# Side-chain replacements in a minibinder against ureidoglycolate hydrolase

The target is ureidoglycolate hydrolase from Mortierellaceae.

Target sequence: MTTSTTELRTITPVDITNENFKEWGQVVRLPDADPNAVQVNQGTAQKFSHLAEFINLRPAHTDSANPNPTLATAKANIAIFKCYKPVETKTFGIRLLERHSYSSQMFMPMGGDGNGSYVIVTARNKVGEDTPDLDTLQAFRCNNTLGINYKPNVWHHPMIVIEKPVQFMTITYESGAPEDCQEHWFKDDSKVNVSEEGHAAFVQLFD

Starting binder sequence: GMEKMRALLAKGKALLAEAEGSSLNQEDAFYAEFKAERFIEVVQFMIRNGESNDPKELAELDAIVAAYKKLMANQ

Predicted structure:
């Protein structure tokens, strides 16, 4: 008996939590309770610390005592990533995943009102290769009041915004070199079955 | 050098043509915009590192980037 595998998976996002996102990074949100919260500004504010781990795996500057630099330097970059065209289709075809091997990457919505969402997709690296493991594809639905921070080297899809526009503040350690981002287009991978358009899978955005 | 800039110019023209053909479908437009943003980043990197000092090549790259931005803003 043979099982057909020609139909591509459609994965369904789960609502993101600290626990289910733990392998991939951190969720940046106001905690429900934090015993380590500190009153500051003479009792007019609270501080909730250590919500994300920003990681730079590149040198901060070139060391002239090391004549064989293999990595460009990087500094933290804050950017605004405006997603003003929400996706309206019930499913979305996944044609690539990307990763930032040398930096964490935070996305924090600015001015989210709780009435919109974004969808993220992650995958592990395939054992023995530098390509995404499609068997591990996961998708998360994130309310537009939550941020996320990817660990370095996590395969992920570009932001998919649904319902309402989202403007993200982002923090990434960048060299500016093309190696800051690695892309894997599934149509170029002979080991992956893709649709005519190059999809390796679909993510469900609406019921 | 000069071969890198010619390759980048050819790539930019091909990506612009692809983007013009993909404007009717949200998913195609999404991926065309992703490719355009990546192309712009490569152009900026090459300029910062002095990969071209030829004013004509720089003007051509700037024109392609401007056409991309205009196309994406109209979608």
């Amino acid at each position: 008996m043979t099982t057909s595998t020609t139909e591509l998976r459609t994965i369904t996002p789960v609502d993101i939590t600290n626990e289910n996102f733990k392998e991939w990074g951190q969720v940046v949100r106001l905690p429900d309770a934090d015993p380590n919260a500190v009153q500051v500004n003479q009792g007019t504010a609270q501080k909730f610390s250590h919500l994300a781990e920003f990681i730079n795996l590149r040198p901060a500057h070139t060391d002239s005592a090391n004549p064989n630099p293999t990595l460009a330097t990087a500094k933290a970059n804050i950017a605004i990533f405006k997603c003003y065209k929400p996706v309206e289709t019930k499913t979305f075809g996944i044609r690539l995943l990307e990763r930032h091997s040398y930096s964490s990457q935070m996305f924090m919505p600015m001015g989210g009102d709780g009435n919109g969402s974004y969808v993220i997709v992650t995958a592990r690296n395939k054992v023995g290769e530098d390509t995404p493991d499609l068997d591990t594809l996961q998708a998360f639905r994130c309310n537009n009041t939550l941020g996320i921070n990817y660990k370095p080297n996590v395969w992920h899809h570009p932001m998919i915004v649904i319902e309402k526009p989202v403007q993200f503040m982002t923090i990434t350690y960048e060299s500016g070199a093309p190696e800051d981002c690695q892309e894997h287009w599934f149509k170029d991978d002979s080991k992956v079955n893709v649709s005519e358009e190059g999809h390796a899978a679909f993510v469900q955005l609406f019921d | 050098g000069m071969e890198k800039m010619r390759a980048l110019l050819a790539k930019g023209k091909a990506l612009l043509a692809e983007a013009e053909g993909s404007s009717l479908n949200q998913e195609d437009a999404f991926y065309a915009e992703f490719k355009a943003e990546r192309f712009i980043e490569v152009v900026q990197f090459m300029i910062r590192n002095g990969e071209s000092n030829d004013p004509k090549e720089l003007a051509e790259l700037d024109a392609i980037v401007a056409a991309y931005k205009k196309l994406m803003a109209n979608q």

Every complex described here is a computed model, and every outcome is a prediction drawn from those models, not a measurement.

Trial 1. The starting binder is the first parent sequence, meaning the best design so far. It receives two replacements in helix 2: E to Q at position 27 and Y to M at position 31. Binder E27 forms a salt bridge with target R95, while binder Y31 lies against target F92, R95, L96, H157 and W185. The variant ranks far lower and is dropped. It cannot be placed reliably on the target, which suggests that at least one of the original residues anchors the helix.

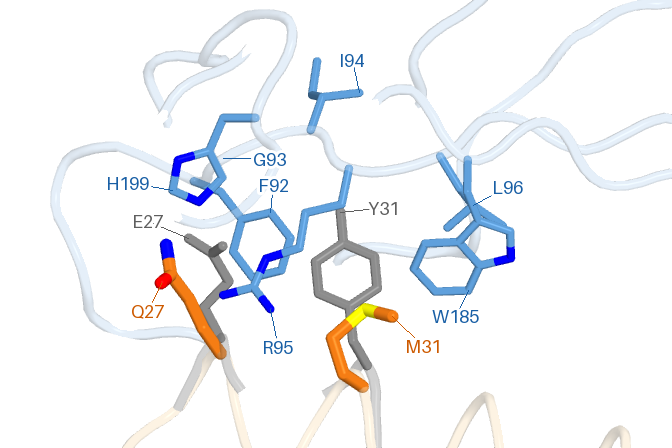
E to Q at position 27 and Y to M at position 31, overlaid on the parent's pose, with old side chains gray, new ones orange and target residues, including F92, R95 and W185, blue. These views use one predicted model apiece and draw its polar contacts as dashes; only those that persist from model to model count as bonds in the text.

Trial 2. The replacement is Q to E at position 26, in helix 2. The glutamine touches target V87 and hydrogen bonds to the backbone of target P86 and E88. The change is predicted to be harmless, but brings no gain and is not kept. The glutamate bonds to the backbone of target E88 and T89, which may offset having its negative charge near that of E88.

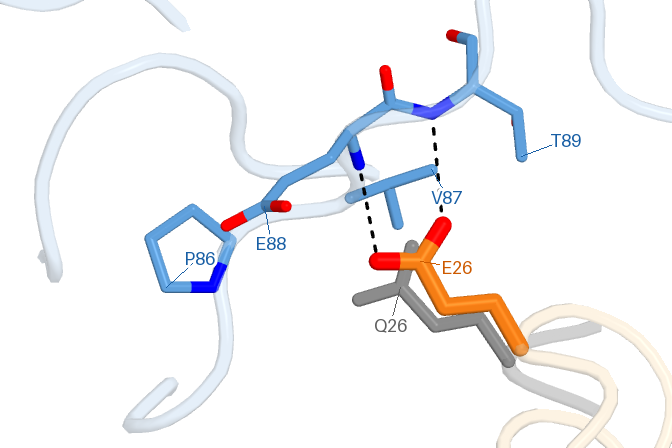
Q to E at position 26, with target P86, V87, E88 and T89.

Trial 3. This trial makes Y to H at position 31. Besides its packing contacts, the tyrosine hydrogen bonds to target H157 and to the backbone of target G93 and R95. The variant is expected to be a much weaker binder and is discarded. No dependable binding arrangement emerges. Although histidine is aromatic and polar, it is probably too short to fill the same space and reach the same partners.

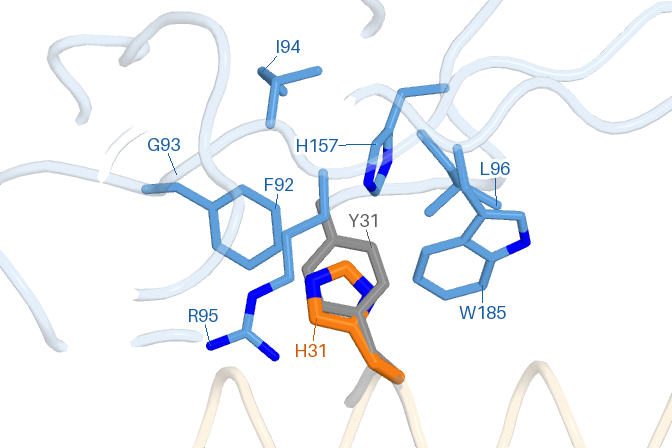
Y to H at position 31, with target F92, R95, L96, H157 and W185.

Trial 4. Next is E to Y at position 27. The glutamate pairs with target R95, rests against F92, and hydrogen bonds to target H199 and the G93 backbone. The replacement is predicted to be harmful, so the parent sequence stands. The tyrosine still touches target F92, G93 and H199 and bonds to the T91 backbone, but this apparently cannot repay the loss of the salt bridge and both original hydrogen bonds.

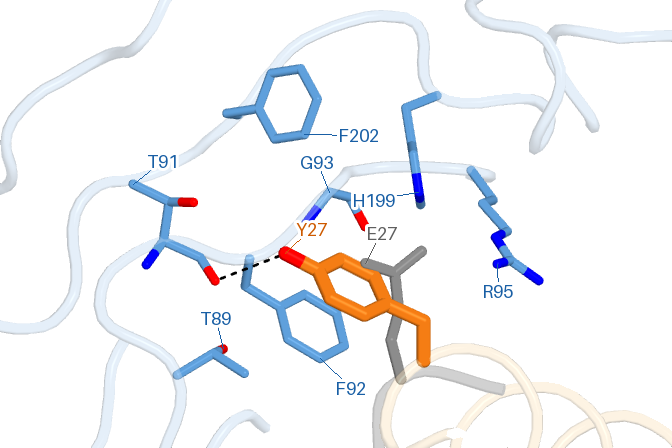
E to Y at position 27, with target T91, F92, G93, R95 and H199.

Trial 5. The binder's last residue changes, Q to D at position 75. The glutamine sits in a loop and only grazes target K85. The variant ranks about level with the parent sequence and is not adopted. The aspartate makes no lasting contact, and a salt bridge appears between binder E33 and target K85. Neither the tail nor that bridge seems to count for much here.

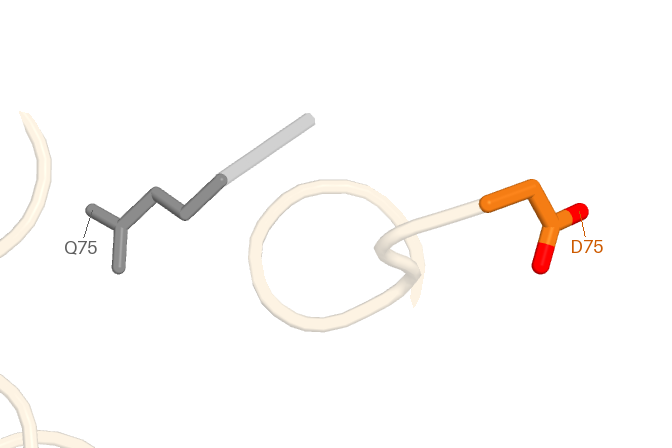
Q to D at position 75, with the earlier binder overlaid on the new pose and no target residue near enough to draw.

Trial 6. The replacement is E to Y at position 41, where the glutamate on helix 2 has no stable contact with the target. It is predicted to be helpful, and the variant becomes the parent sequence. The tyrosine lies against target loop residues G176, A177 and D180 and hydrogen bonds to D180. Binder V42 now touches target P178, and binder R38 trades its salt bridge with target E98 for a bond to the P178 backbone. The gain may come from engaging this loop, from removing a negative charge near an acidic surface, or both.

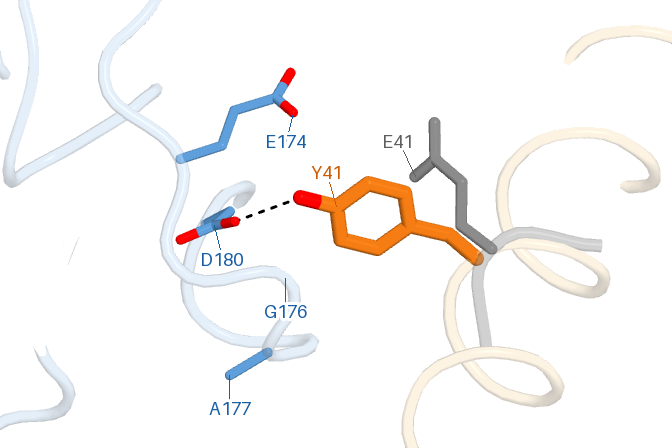
E to Y at position 41, with target E174, G176, A177 and D180.

Trial 7. One helical turn away comes R to M at position 38. The arginine forms a salt bridge with target E183, touches C181 and bonds to the P178 backbone. The replacement is predicted to be harmless, though it is not carried forward. Methionine keeps only a packing contact with target E183, so the arginine's polar bonds appear to add little, perhaps because water competes for them.

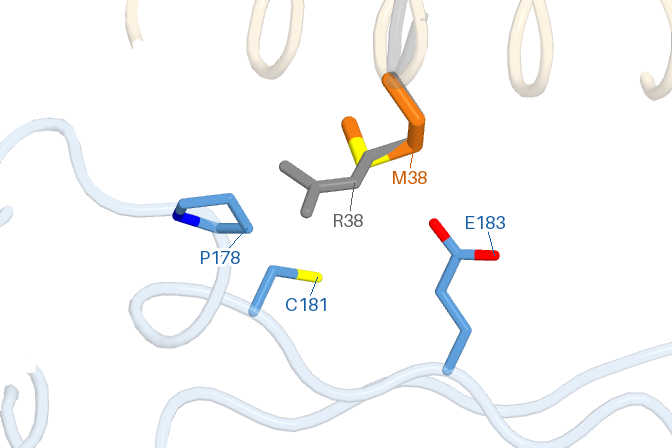
R to M at position 38, with target P178, C181 and E183.

Trial 8. A charge on helix 2 is reversed, D to K at position 28. The aspartate forms a salt bridge with target R95. The variant is expected to bind about as well as the parent sequence, which stays. The lysine merely brushes target R95 and E197, and binder E27 loses its packing against R95. The bridge from position 28 looks dispensable, possibly because E27 already supplies a countercharge.

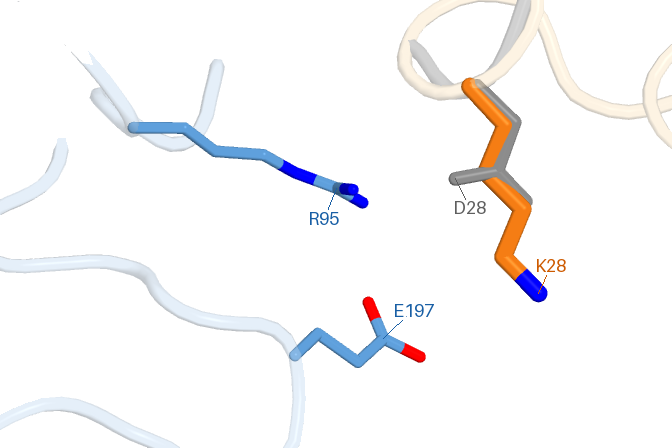
D to K at position 28, with target R95 and E197.

Trial 9. Two replacements come together, Q to V at position 26 and Y to D at position 31. The glutamine bonds to the target backbone at P86 and E88, and the tyrosine sits among target F92, L96, H157 and W185. The pair is predicted to be very harmful and is rejected. The model finds no trustworthy placement for the binder. A small, charged aspartate probably suits the tyrosine's largely nonpolar site poorly, though the valine's share cannot be separated.

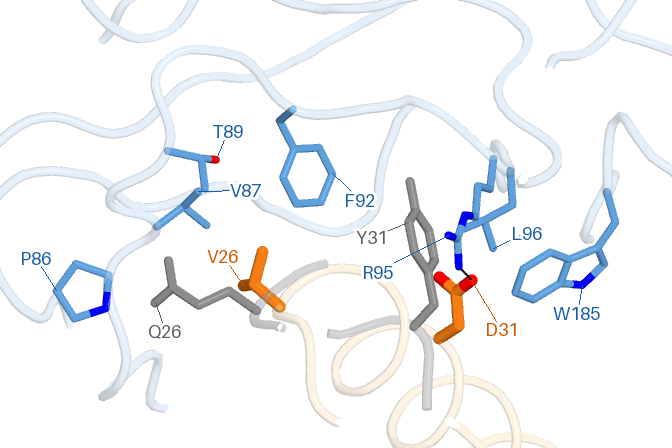
Q to V at position 26 and Y to D at position 31, with target P86, V87, F92, R95 and W185.

Trial 10. This trial combines Y to I at position 41 with M to I at position 72. The tyrosine contacts target G176, A177 and D180, while the methionine, in helix 3, has no regular target partner. The ranking is essentially unchanged, and neither replacement is kept. Binder I41 loses hold of the loop, and the backbone of binder I72 bonds to target K85. The effects may cancel, or removing the glutamate may have mattered more in trial 6 than adding the ring.

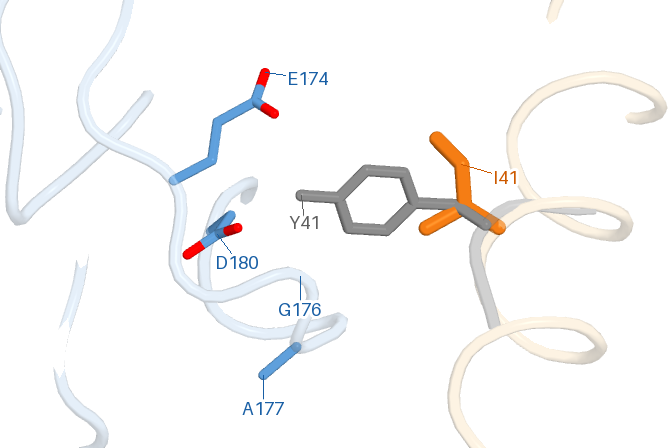
Y to I at position 41, with target E174, G176, A177 and D180.

Trial 11. Two aromatic residues on helix 2 change, F to H at position 34 and F to R at position 45. The first touches target L96, E98, P158, E183 and W185, and the second touches target A177 and P178. The variant ranks higher and becomes the parent sequence. Binder H34 stays against target L96 and W185 and hydrogen bonds to E183, while binder R45 lies along target G176 and P178. Binder N49 gains a bond to the target G176 backbone, and binder E33 pairs with target K85. Binder R38 loses its bridge to target E183 and shifts its backbone bond from P178 to C181. Polar side chains may suit this acidic region better, but neither replacement can be credited alone.

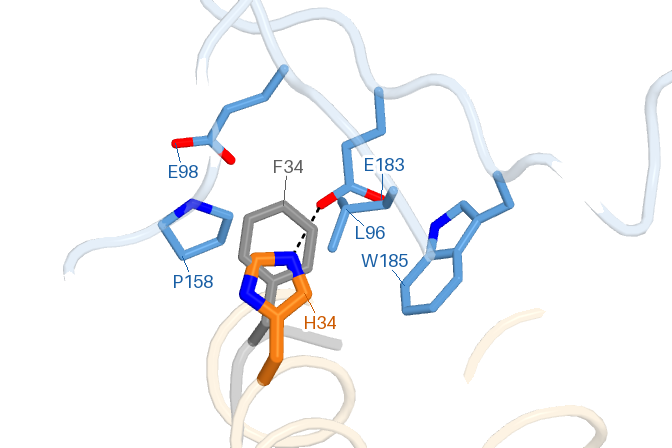
F to H at position 34, with target L96, E98, P158, E183 and W185.

Trial 12. The replacement is K to R at position 35, where the lysine on helix 2 leans on target W185. The variant is expected to be a stronger binder and takes over as the parent sequence. The arginine also touches W185, despite lying near the positive charge of target K187. Its flat guanidinium group may fit against the tryptophan ring better than the amine of lysine does.

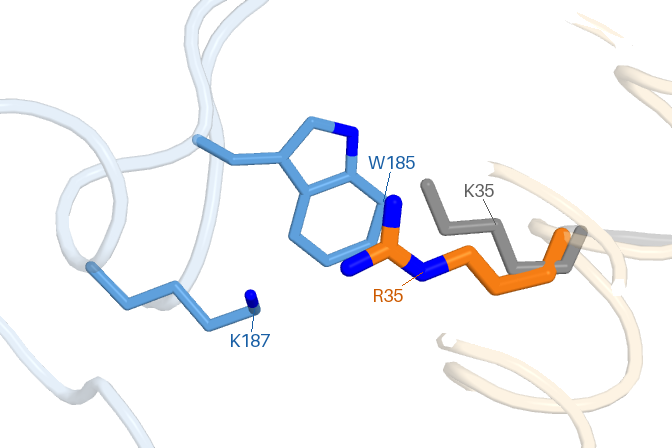
K to R at position 35, with target W185 and K187.

Trial 13. Helix 2 receives E to W at position 33 and Y to R at position 41. In the parent sequence, the glutamate pairs with target K85 and the tyrosine now rests on target C181. The variant ranks lower and is set aside. Binder R41 forms a salt bridge with target E183, but binder W33 finds no lasting partner. The new bridge seemingly fails to cover what is lost, and either replacement could be responsible.

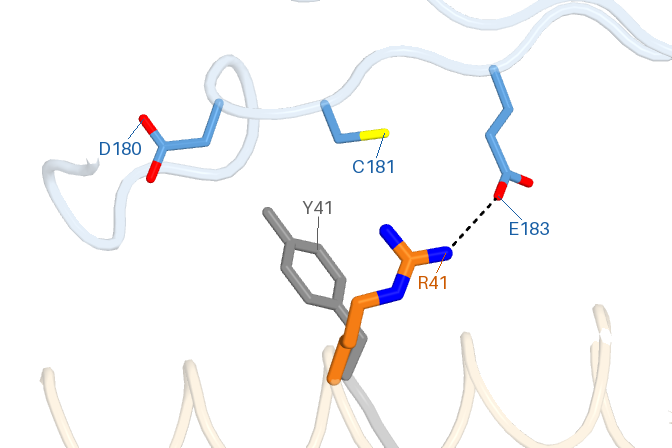
Y to R at position 41, with target D180, C181 and E183.

Trial 14. Next is R to E at position 35, where the arginine touches target W185 and sits near target K187. The replacement is predicted to be strongly harmful, and the arginine stays. The glutamate still touches W185 but forms no bridge with K187, while binder R38 swaps its bond to the target C181 backbone for a bridge with E183. The contacts do not explain so large a drop. Plausibly, the tryptophan ring and nearby acidic residues prefer a positive neighbor.

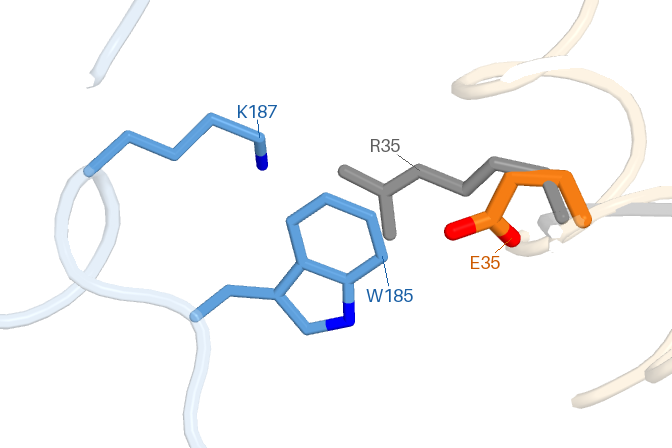
R to E at position 35, with target W185 and K187.

Trial 15. This trial pairs Y to M at position 31 with R to I at position 35. Both original residues touch target W185, and the tyrosine also bonds to target G93, R95 and H157. The variant ranks far lower and is not retained. It has no reliable modeled position on the target. Methionine cannot reproduce the tyrosine's hydrogen bonds, a likely cause, although losing the arginine may contribute too.

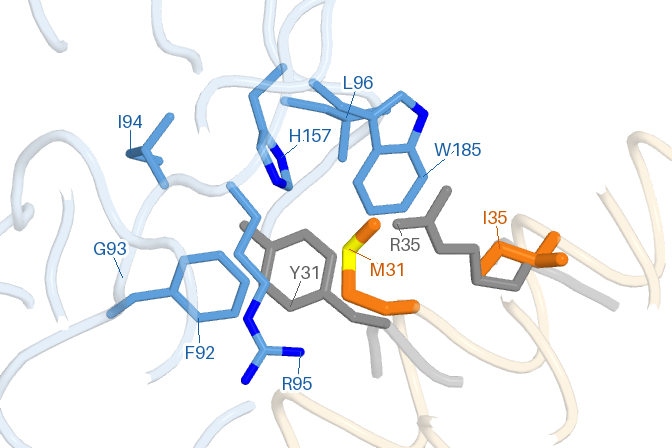
Y to M at position 31 and R to I at position 35, with target F92, R95, H157 and W185.

Trial 16. The replacement is N to L at position 49, toward the end of helix 2. The asparagine hydrogen bonds to the backbone of target G176. A much weaker binder is expected, so the parent sequence is unchanged. The leucine makes no stable contact, and binder R45 leaves target P178 and bonds to the backbone of target S175. The asparagine's amide may fix this end of the helix against the loop, which a hydrocarbon side chain cannot do in the same way.

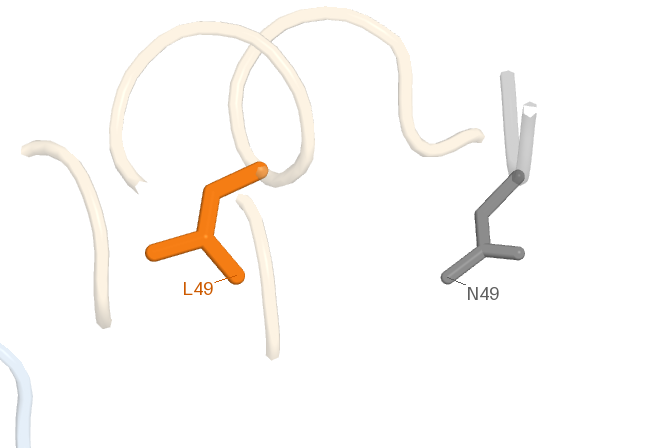
N to L at position 49, with the earlier binder overlaid on the new pose and no target residue within drawing range.

Trial 17. The replacement is F to N at position 30, where the ring on helix 2 nestles against target F92, H157 and P158. It is predicted to be harmful and is not kept. The asparagine reaches only F92. Binder Y31 also loses its packing with target H157, and binder H34 with target W185, although binder R35 gains a bridge to target E183. The phenylalanine probably both covers a nonpolar patch and helps seat its neighbors.

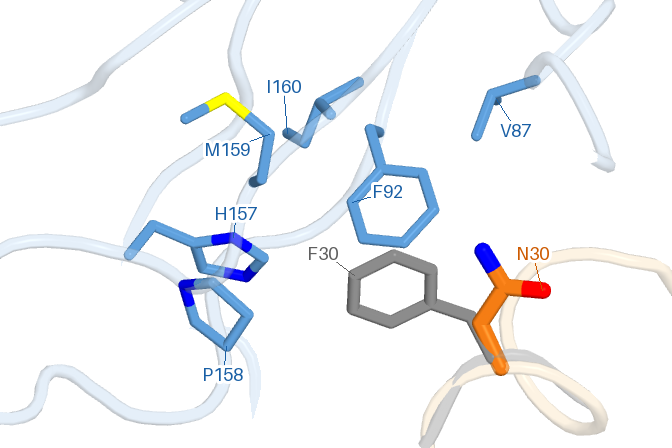
F to N at position 30, with target F92, H157, P158, M159 and I160.

The best design overall is the one from trial 12, which ranks far higher than the start and has a confidently predicted interface. It carries E to Y at position 41, F to H at position 34, F to R at position 45 and K to R at position 35.

Final binder sequence: GMEKMRALLAKGKALLAEAEGSSLNQEDAFYAEHRAERFIYVVQRMIRNGESNDPKELAELDAIVAAYKKLMANQ

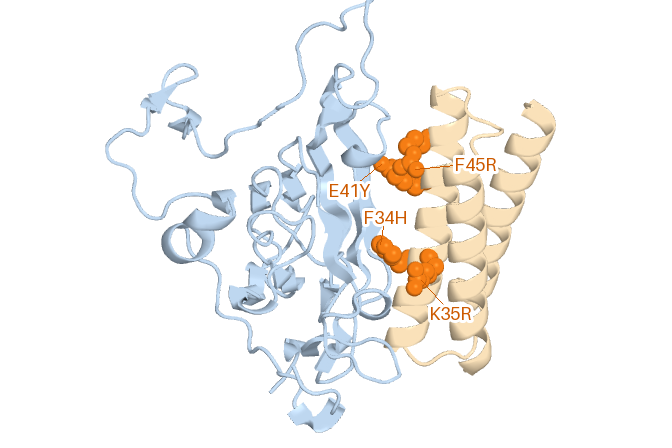
The whole final complex, with the target pale blue, the binder pale orange and the side chains that differ from the start as orange spheres.

The predictions favor a binder that lays helix 2 across this target, anchored by tyrosine at position 31, whose ring and hydroxyl suit the site formed by target F92, R95, L96, H157 and W185. Every variant lacking that tyrosine ranks far lower. Beside it, they favor glutamate at position 27 for target R95 and H199, and phenylalanine at position 30 for the nonpolar patch. Position 35 does best with arginine against target W185, and position 49 with asparagine bonding to the target G176 backbone. Tyrosine is preferred to glutamate at position 41, while histidine at 34 and arginine at 45 are supported only as a pair.

Binder positions 26, 28, 38 and 75 each tolerate the single replacement tried, even when a salt bridge is lost. The predictions argue against smaller side chains at 30 or 31, exchanging the acid at 27 for an aromatic ring, a negative charge at 35, a nonpolar residue at 49, and tryptophan at 33 combined with arginine at 41.